Interviewer: A binder has to cover exposed hydrophobic side chains without stranding nearby charges away from water. Here that problem is posed by bacterial cyclic pyranopterin monophosphate synthase.

The target sequence: MIDVSQKDIAVRTAAARGAIVLGTESCEALRDGKCKKGDVLTTARLAAVGAAKQTPQIIPLCHPVLIESVKVDFDLDENAQSVTATVTVKSQGKTGVEMEALCGVCLACLTIYDMLKYTGKAMTIQEVCLLEKTGGKSGDYKRNN

The starting minibinder, 63 residues long: MTRKEREIRAVRLLIAFAQELYDEAQQGRGPMPDYTDAEHERIQAALEAWLANVEAEPDDDDQ

Backbone model:
């Protein structure tokens, strides 16, 4: 566990992104709202919020944080047959929330996979990455791509 | 536990979690400050419809 006793309490934000590439049947089921297993994006949003809250219990070296907000956005690209999830987390505390944002994205994508896998298992979760973070003493981060 | 029973349990947990998030937002707390009454109604309706559909399925044939 990293020692944070000398870090300032600050407003901290982080945003992460990941995508899940679907098959044709999975993409149609999601687009038309006809998933056999219920409402996919509603469930994935709730899973992402839950994962962000539970990150210190999952990632061994993360400190507990008080999350002020988790925003989850989905974008379905029918041509690429993919869903992009973006999770943005805000807190006040001594540590950043980049792991909370990353865990949220991962669990959103895993939940989409789980709910659509009855259509086929060839889906790929890819390009999970940090987009930006703010509020740390060492400066902000923003991904160029 | 059967597939149907697992699914029913999971949906009920999601309903309870969504309610907890809404209750927190109503008190100015929690991770979803933008969780409006309209959004809560929509989410709960979707989850309750899912629950009703699973409950109406015949008991599982294991496959």
């Amino acid at each position: 566990m990293i020692d944070v006793s000398q870090k300032d309490i600050a407003v901290r934000t982080a945003a992460a992104r990941g995508a899940i590439v679907l098959g044709t049947e999975s993409c149609e089921a999601l687009r038309d709202g006809k998933c056999k297993k219920g409402d996919v994006l509603t469930t994935a949003r709730l899973a992402a919020v839950g994962a962000a809250k539970q990150t210190p219990q999952i990632i061994p070296l993360c400190h507990p944080v008080l999350i002020e907000s988790v925003k989850v956005d989905f974008d379905l690209d029918e041509n690429a047959q993919s869903v992009t999830a973006t999770v943005t987390v805000k807190s006040q505390g001594k540590t950043g929330v980049e792991m909370e944002a990353l865990c949220g994205v991962c669990l959103a994508c895993l939940t989409i996979y789980d709910m659509l896998k009855y259509t086929g298992k060839a889906m790929t979760i890819q390009e999970v990455c940090l987009l930006e973070k703010t509020g740390g003493k060492s400066g902000d981060y923003k991904r160029n791509n | 536990m059967t597939r149907k029973e697992r699914e029913i349990r999971a949906v009920r947990l999601l309903i309870a979690f969504a309610q907890e998030l809404y209750d927190e937002a109503q008190q100015g707390r929690g991770p979803m400050p933008d969780y409006t009454d309209a959004e809560h109604e929509r989410i709960q309706a979707a989850l309750e419809a899912w629950l009703a559909n699973v409950e109406a399925e015949p008991d599982d044939d294991d496959q």

Designer: Every structure and binding effect we discuss is predicted, not measured. Each candidate is compared with the parent, the best design so far, and swaps always refer to the binder.

Interviewer: Rank R3H/E7H, in helix 1, against the parent: which binds more strongly?

Designer: The starting design has no reliable placement on the target, so its contacts are unknown. The two look about equivalent in the predictions. The histidines leave the placement unresolved, and the parent stays.

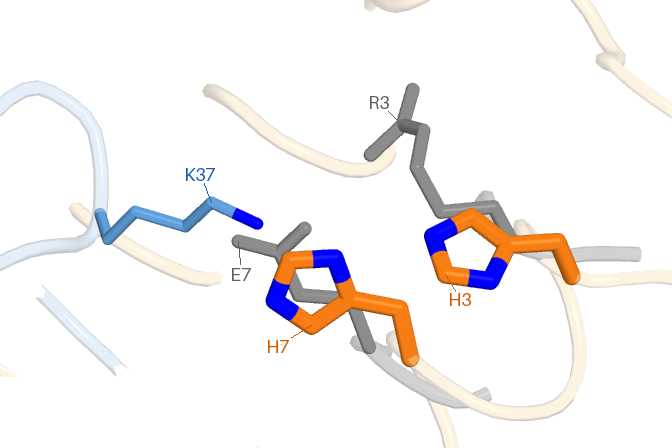
R3H/E7H with target K37; old side chains are gray, new ones orange and target residues blue. In every panel, a dashed line is a polar contact in that particular model; the text goes by what most predictions agree on, which may be fewer bonds.

Interviewer: Does W50V, in helix 2, make the binder less effective?

Designer: Yes, it is predicted to be less effective. Valine offers much less surface than tryptophan, which may matter, but there is no dependable pose to check.

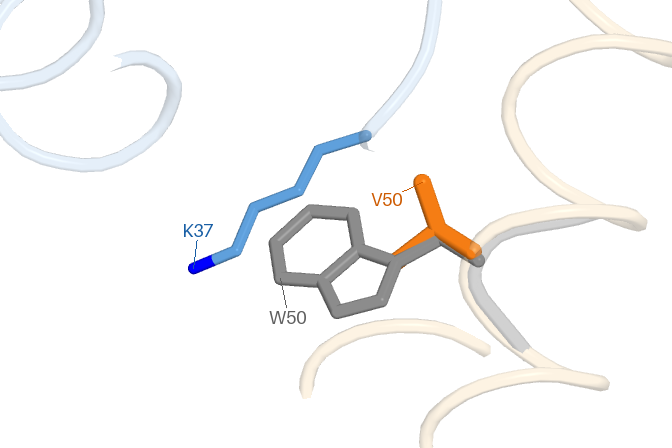
W50V with target K37, the old binder overlaid on the new pose.

Interviewer: Quick check on E24L/P31I, in helix 1 and the loop: gain, loss or wash?

Designer: A predicted wash. The added hydrophobic surface doesn't settle where the binder sits.

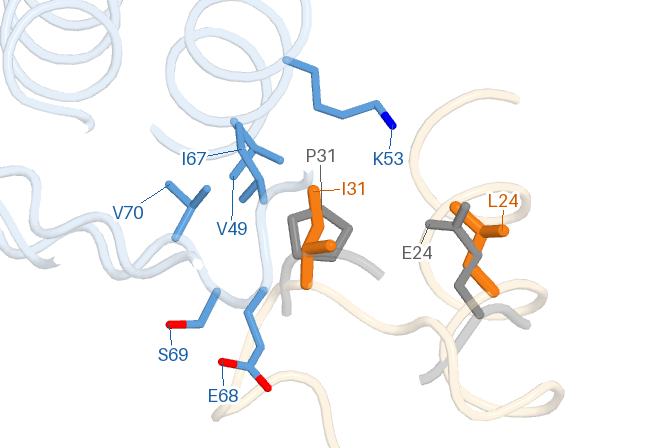
E24L/P31I with target V49, K53 and I67 through V70.

Interviewer: Does L21H, in helix 1, make the binder stickier?

Designer: No, less sticky in the model. Histidine may be too polar here, though the docking remains uncertain.

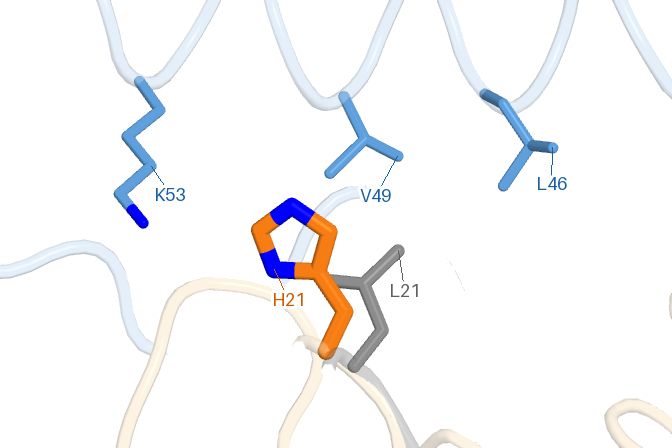
L21H with target L46, V49 and K53.

Interviewer: Is binding diminished with E7K?

Designer: No, predicted binding is about the same. Reversing the charge yields no trustworthy pose, and the starting design remains the parent.

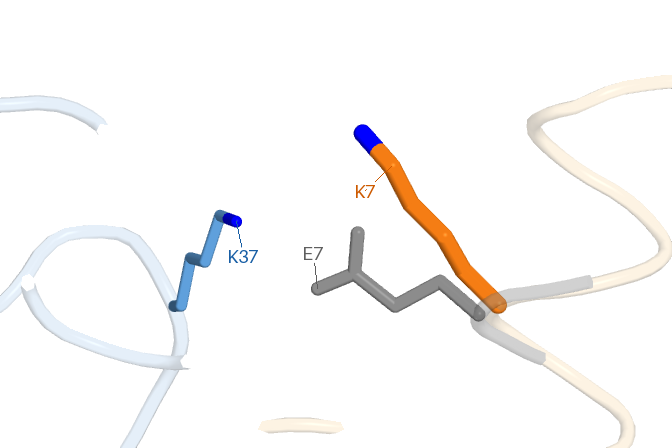
E7K with target K37.

Interviewer: How would you describe the impact of P33S/A49K, in the loop and helix 2?

Designer: Positive, most likely, and by a large computed margin. This becomes the parent, now with a defined pose. Binder S33 hydrogen-bonds to the backbone of target strand residue E68, while binder K49 finds no lasting partner. Replacing proline frees the backbone and adds hydrogen-bond donors, which may help the loop fit the strand. Neither swap appears alone, so neither can take the credit.

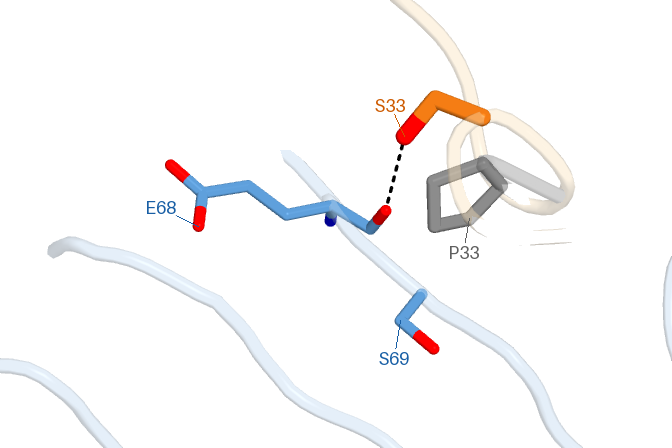
P33S with target E68 and S69.

Interviewer: Which binds more strongly, L21S/G30L or the parent?

Designer: Binder L21 rests against target V49, and loop residue G30 grazes target I67 and E68. The parent is predicted to bind far more strongly. The candidate has no clear pose. Serine may give up hydrophobic packing, or leucine may hinder a loop that needs glycine's flexibility.

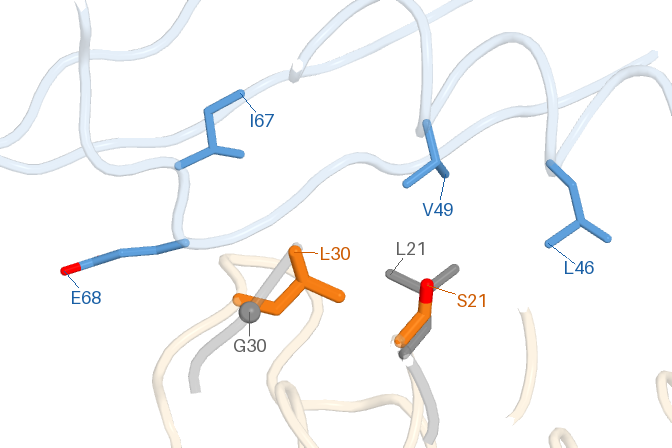
L21S/G30L overlaid on the earlier pose, with target L46, V49, I67 and E68.

Interviewer: Does Q44M render the binder less effective?

Designer: Binder Q44, in helix 2, has no consistent contact with the target. Yes, predicted binding is weaker. Methionine finds no partner either, but binder Y35 loses its contacts with target V70 and K71, and binder I43 comes off target L46. That suggests an indirect shift in how the binder sits.

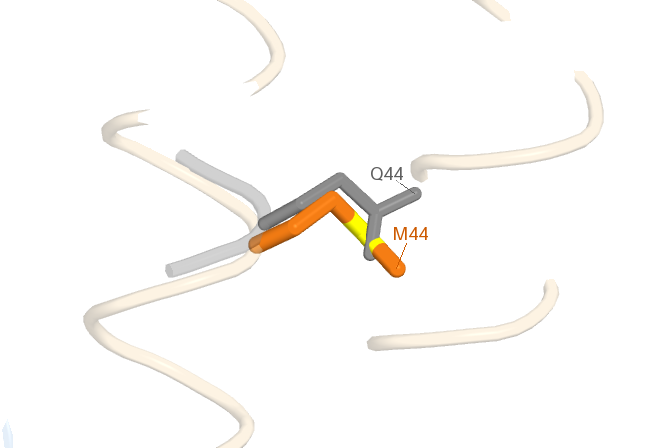
Q44M, with no target residue near enough to draw.

Interviewer: L14F/S33D: gain, loss or wash?

Designer: Binder L14, in helix 1, brushes target T43 and L46, while binder S33 bonds to the backbone of target E68. A large predicted loss, and the pose becomes uncertain. Aspartate may be repelled by that glutamate, or phenylalanine may be too bulky; the pair can't tell us which.

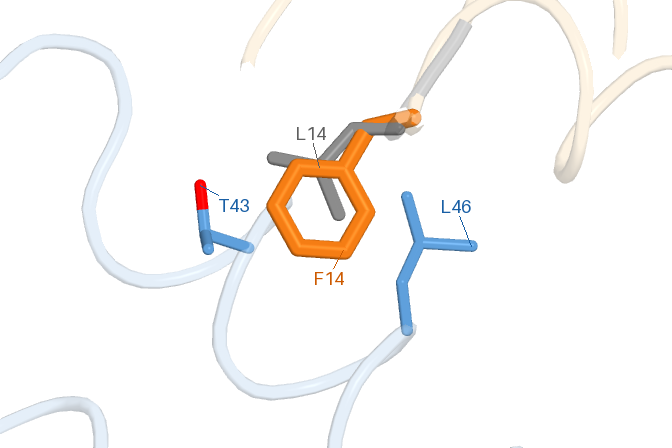
L14F overlaid on the earlier pose, with target T43 and L46.

Interviewer: Does F17M/P31V make it stickier?

Designer: Binder F17, in helix 1, covers target L46 and G50. Binder P31 nestles against target V49, K53 and V70, sharing a backbone hydrogen bond with V70. No, the candidate is modelled as far less sticky, with no reliable placement. Losing the flat aromatic face or proline's rigidity could spoil the fit. P31I was part of a neutral pair, but in a design that had no defined pose to lose.

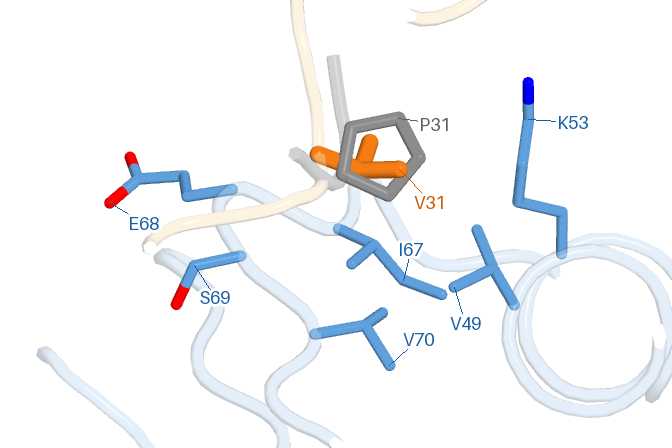
P31V with target V49, K53 and I67 through V70.

Interviewer: Is binding diminished with L21P?

Designer: That leucine lies against target V49. Yes, predicted binding is greatly diminished, and the pose is unresolved. Proline probably distorts helix 1. Together with the histidine and serine candidates, this suggests a need for a hydrophobic, helix-friendly residue.

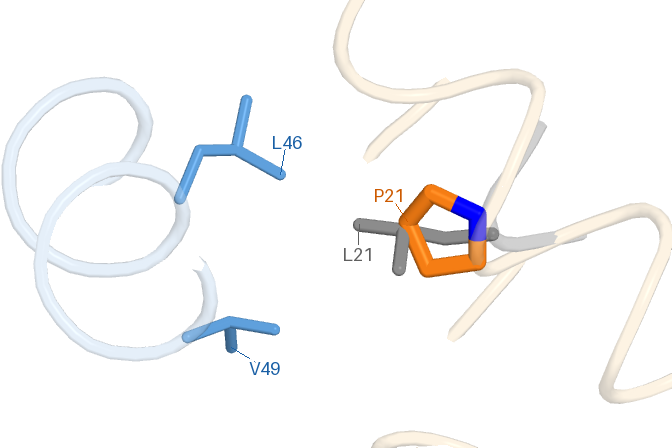
L21P with target L46 and V49.

Interviewer: What is the impact of L13K?

Designer: Binder L13, in helix 1, makes no sustained target contact. The predicted impact is positive, and this becomes the parent. The lysine doesn't engage the target either. The only new neighbours are binder R3 and target K37, both positive, so the contacts don't explain the gain.

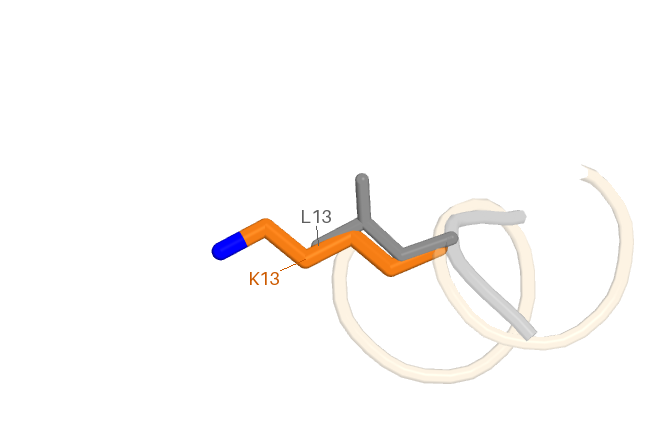
L13K, with no target residue near enough to draw.

Interviewer: Rank L47E against the parent.

Designer: Binder L47, in helix 2, leans on target T42. The candidate appears stronger in the predictions and is carried forward. Binder E47 hydrogen-bonds to target T43 and lies against target L46. Elsewhere, binder E7 gains a salt bridge to target K37, binder W50 bonds to that lysine's backbone, and binder F17 trades target L46 for K53. Glutamate plausibly suits this mixed patch because its carbon stem can pack while its tip accepts a hydrogen bond.

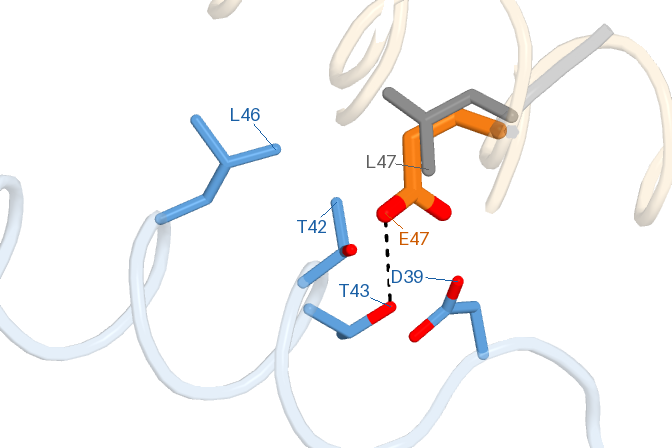
L47E with target D39, T42, T43 and L46.

Interviewer: Does A46R make the binder less effective?

Designer: Binder A46, in helix 2, sits against target D39 and T42. Yes, far less effective by prediction. Yet arginine keeps both contacts and adds a salt bridge to D39 and a hydrogen bond to T42, while binder Y35 reaches target R45. Those contacts don't account for the drop. Perhaps fitting a long, charged side chain into alanine's space costs more than the bonds repay.

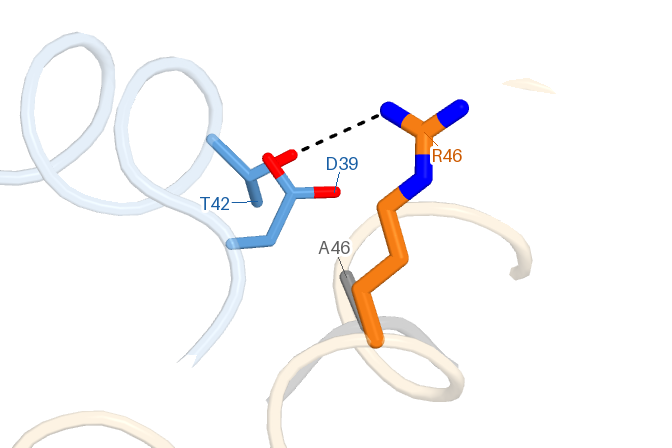
A46R with target D39 and T42.

Interviewer: Quick check on D34Q: gain, loss or wash?

Designer: Binder D34, in the loop, hydrogen-bonds to target S69 and forms a salt bridge with target K71. A large computed loss, leaving no dependable pose. Glutamine is neutral and longer, so it cannot keep the salt bridge and may misplace the hydrogen bond.

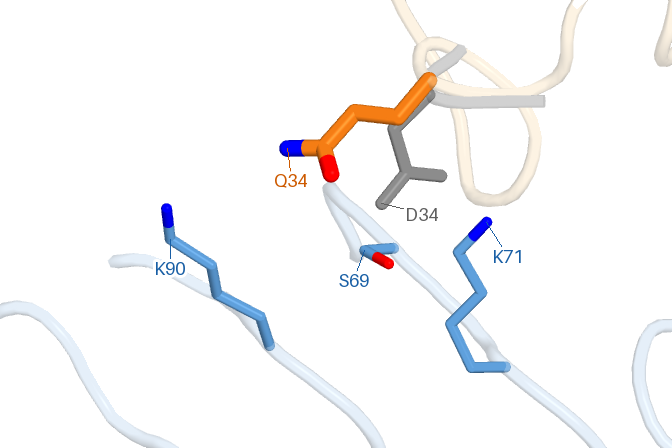
D34Q overlaid on the earlier pose, with target S69, K71 and K90.

Interviewer: Does L14E make the binder stickier?

Designer: In this parent, L14 presses against target T43. No, it is predicted to be far less sticky. The glutamate meets target L46 instead, binder E20 loses its salt bridge to target K53, and binder D34 loses both partners. A charge beside that hydrophobic leucine may unsettle the wider interface. Unlike binder E47, it gains no compensating hydrogen bond.

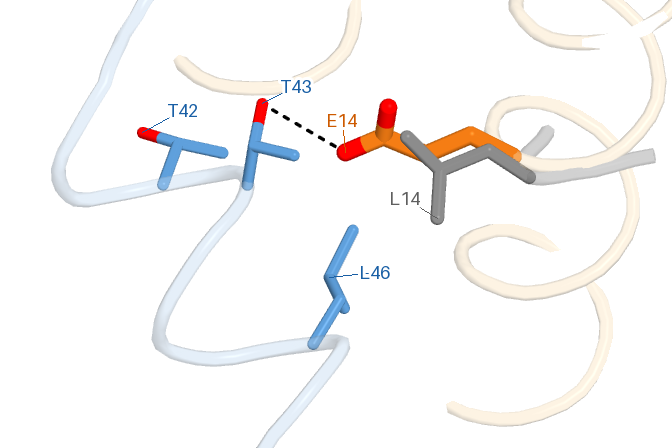
L14E with target T42, T43 and L46.

Interviewer: Which design comes out best overall?

Designer: The one carrying L13K/P33S/L47E/A49K. It is predicted to bind far better than the start, with a confidently modelled interface.

Its sequence: MTRKEREIRAVRKLIAFAQELYDEAQQGRGPMSDYTDAEHERIQAAEEKWLANVEAEPDDDDQ

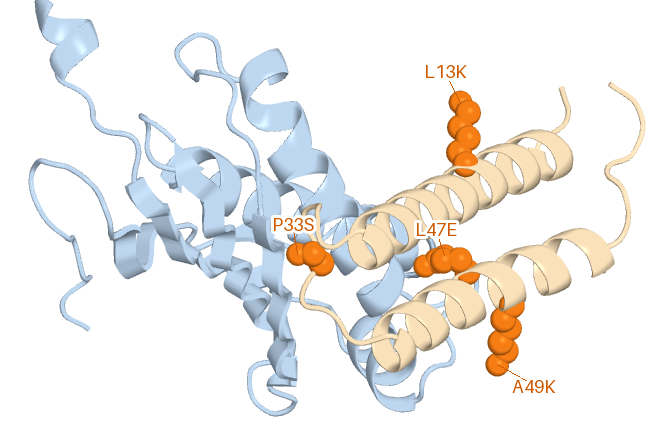
The final complex, with the target pale blue, the binder pale orange and side chains that differ from the start as orange spheres.

Interviewer: What does this target want from a binder?

Designer: The predictions favor a hydrophobic centre with precisely placed polar groups around it. In helix 1, nonpolar L14, F17, A18 and L21 cover the target helix from T43 to K53. Binder E7 and E20 flank them, pairing with target K37 and K53, although changing E7 made little difference in the starting design.

In the binder's loop, they favor P31 for packing, S33 and Y35 for hydrogen bonds to the target strand's backbone, and a short acidic side chain at 34 facing target S69 and K71. In helix 2, they favor hydrophobic I43, small A46, glutamate at 47 for target T43, and a large aromatic at 50 against target K37, G38, T43 and M115. Some of these, including binder A18, E20, Y35 and I43, rest on modelled contacts alone.

The predictions argue against an acid at binder position 14, polar residues or proline at 21, removing the charge at 34, methionine at 44, valine at 50, and arginine at 46, however attractive its extra bonds look.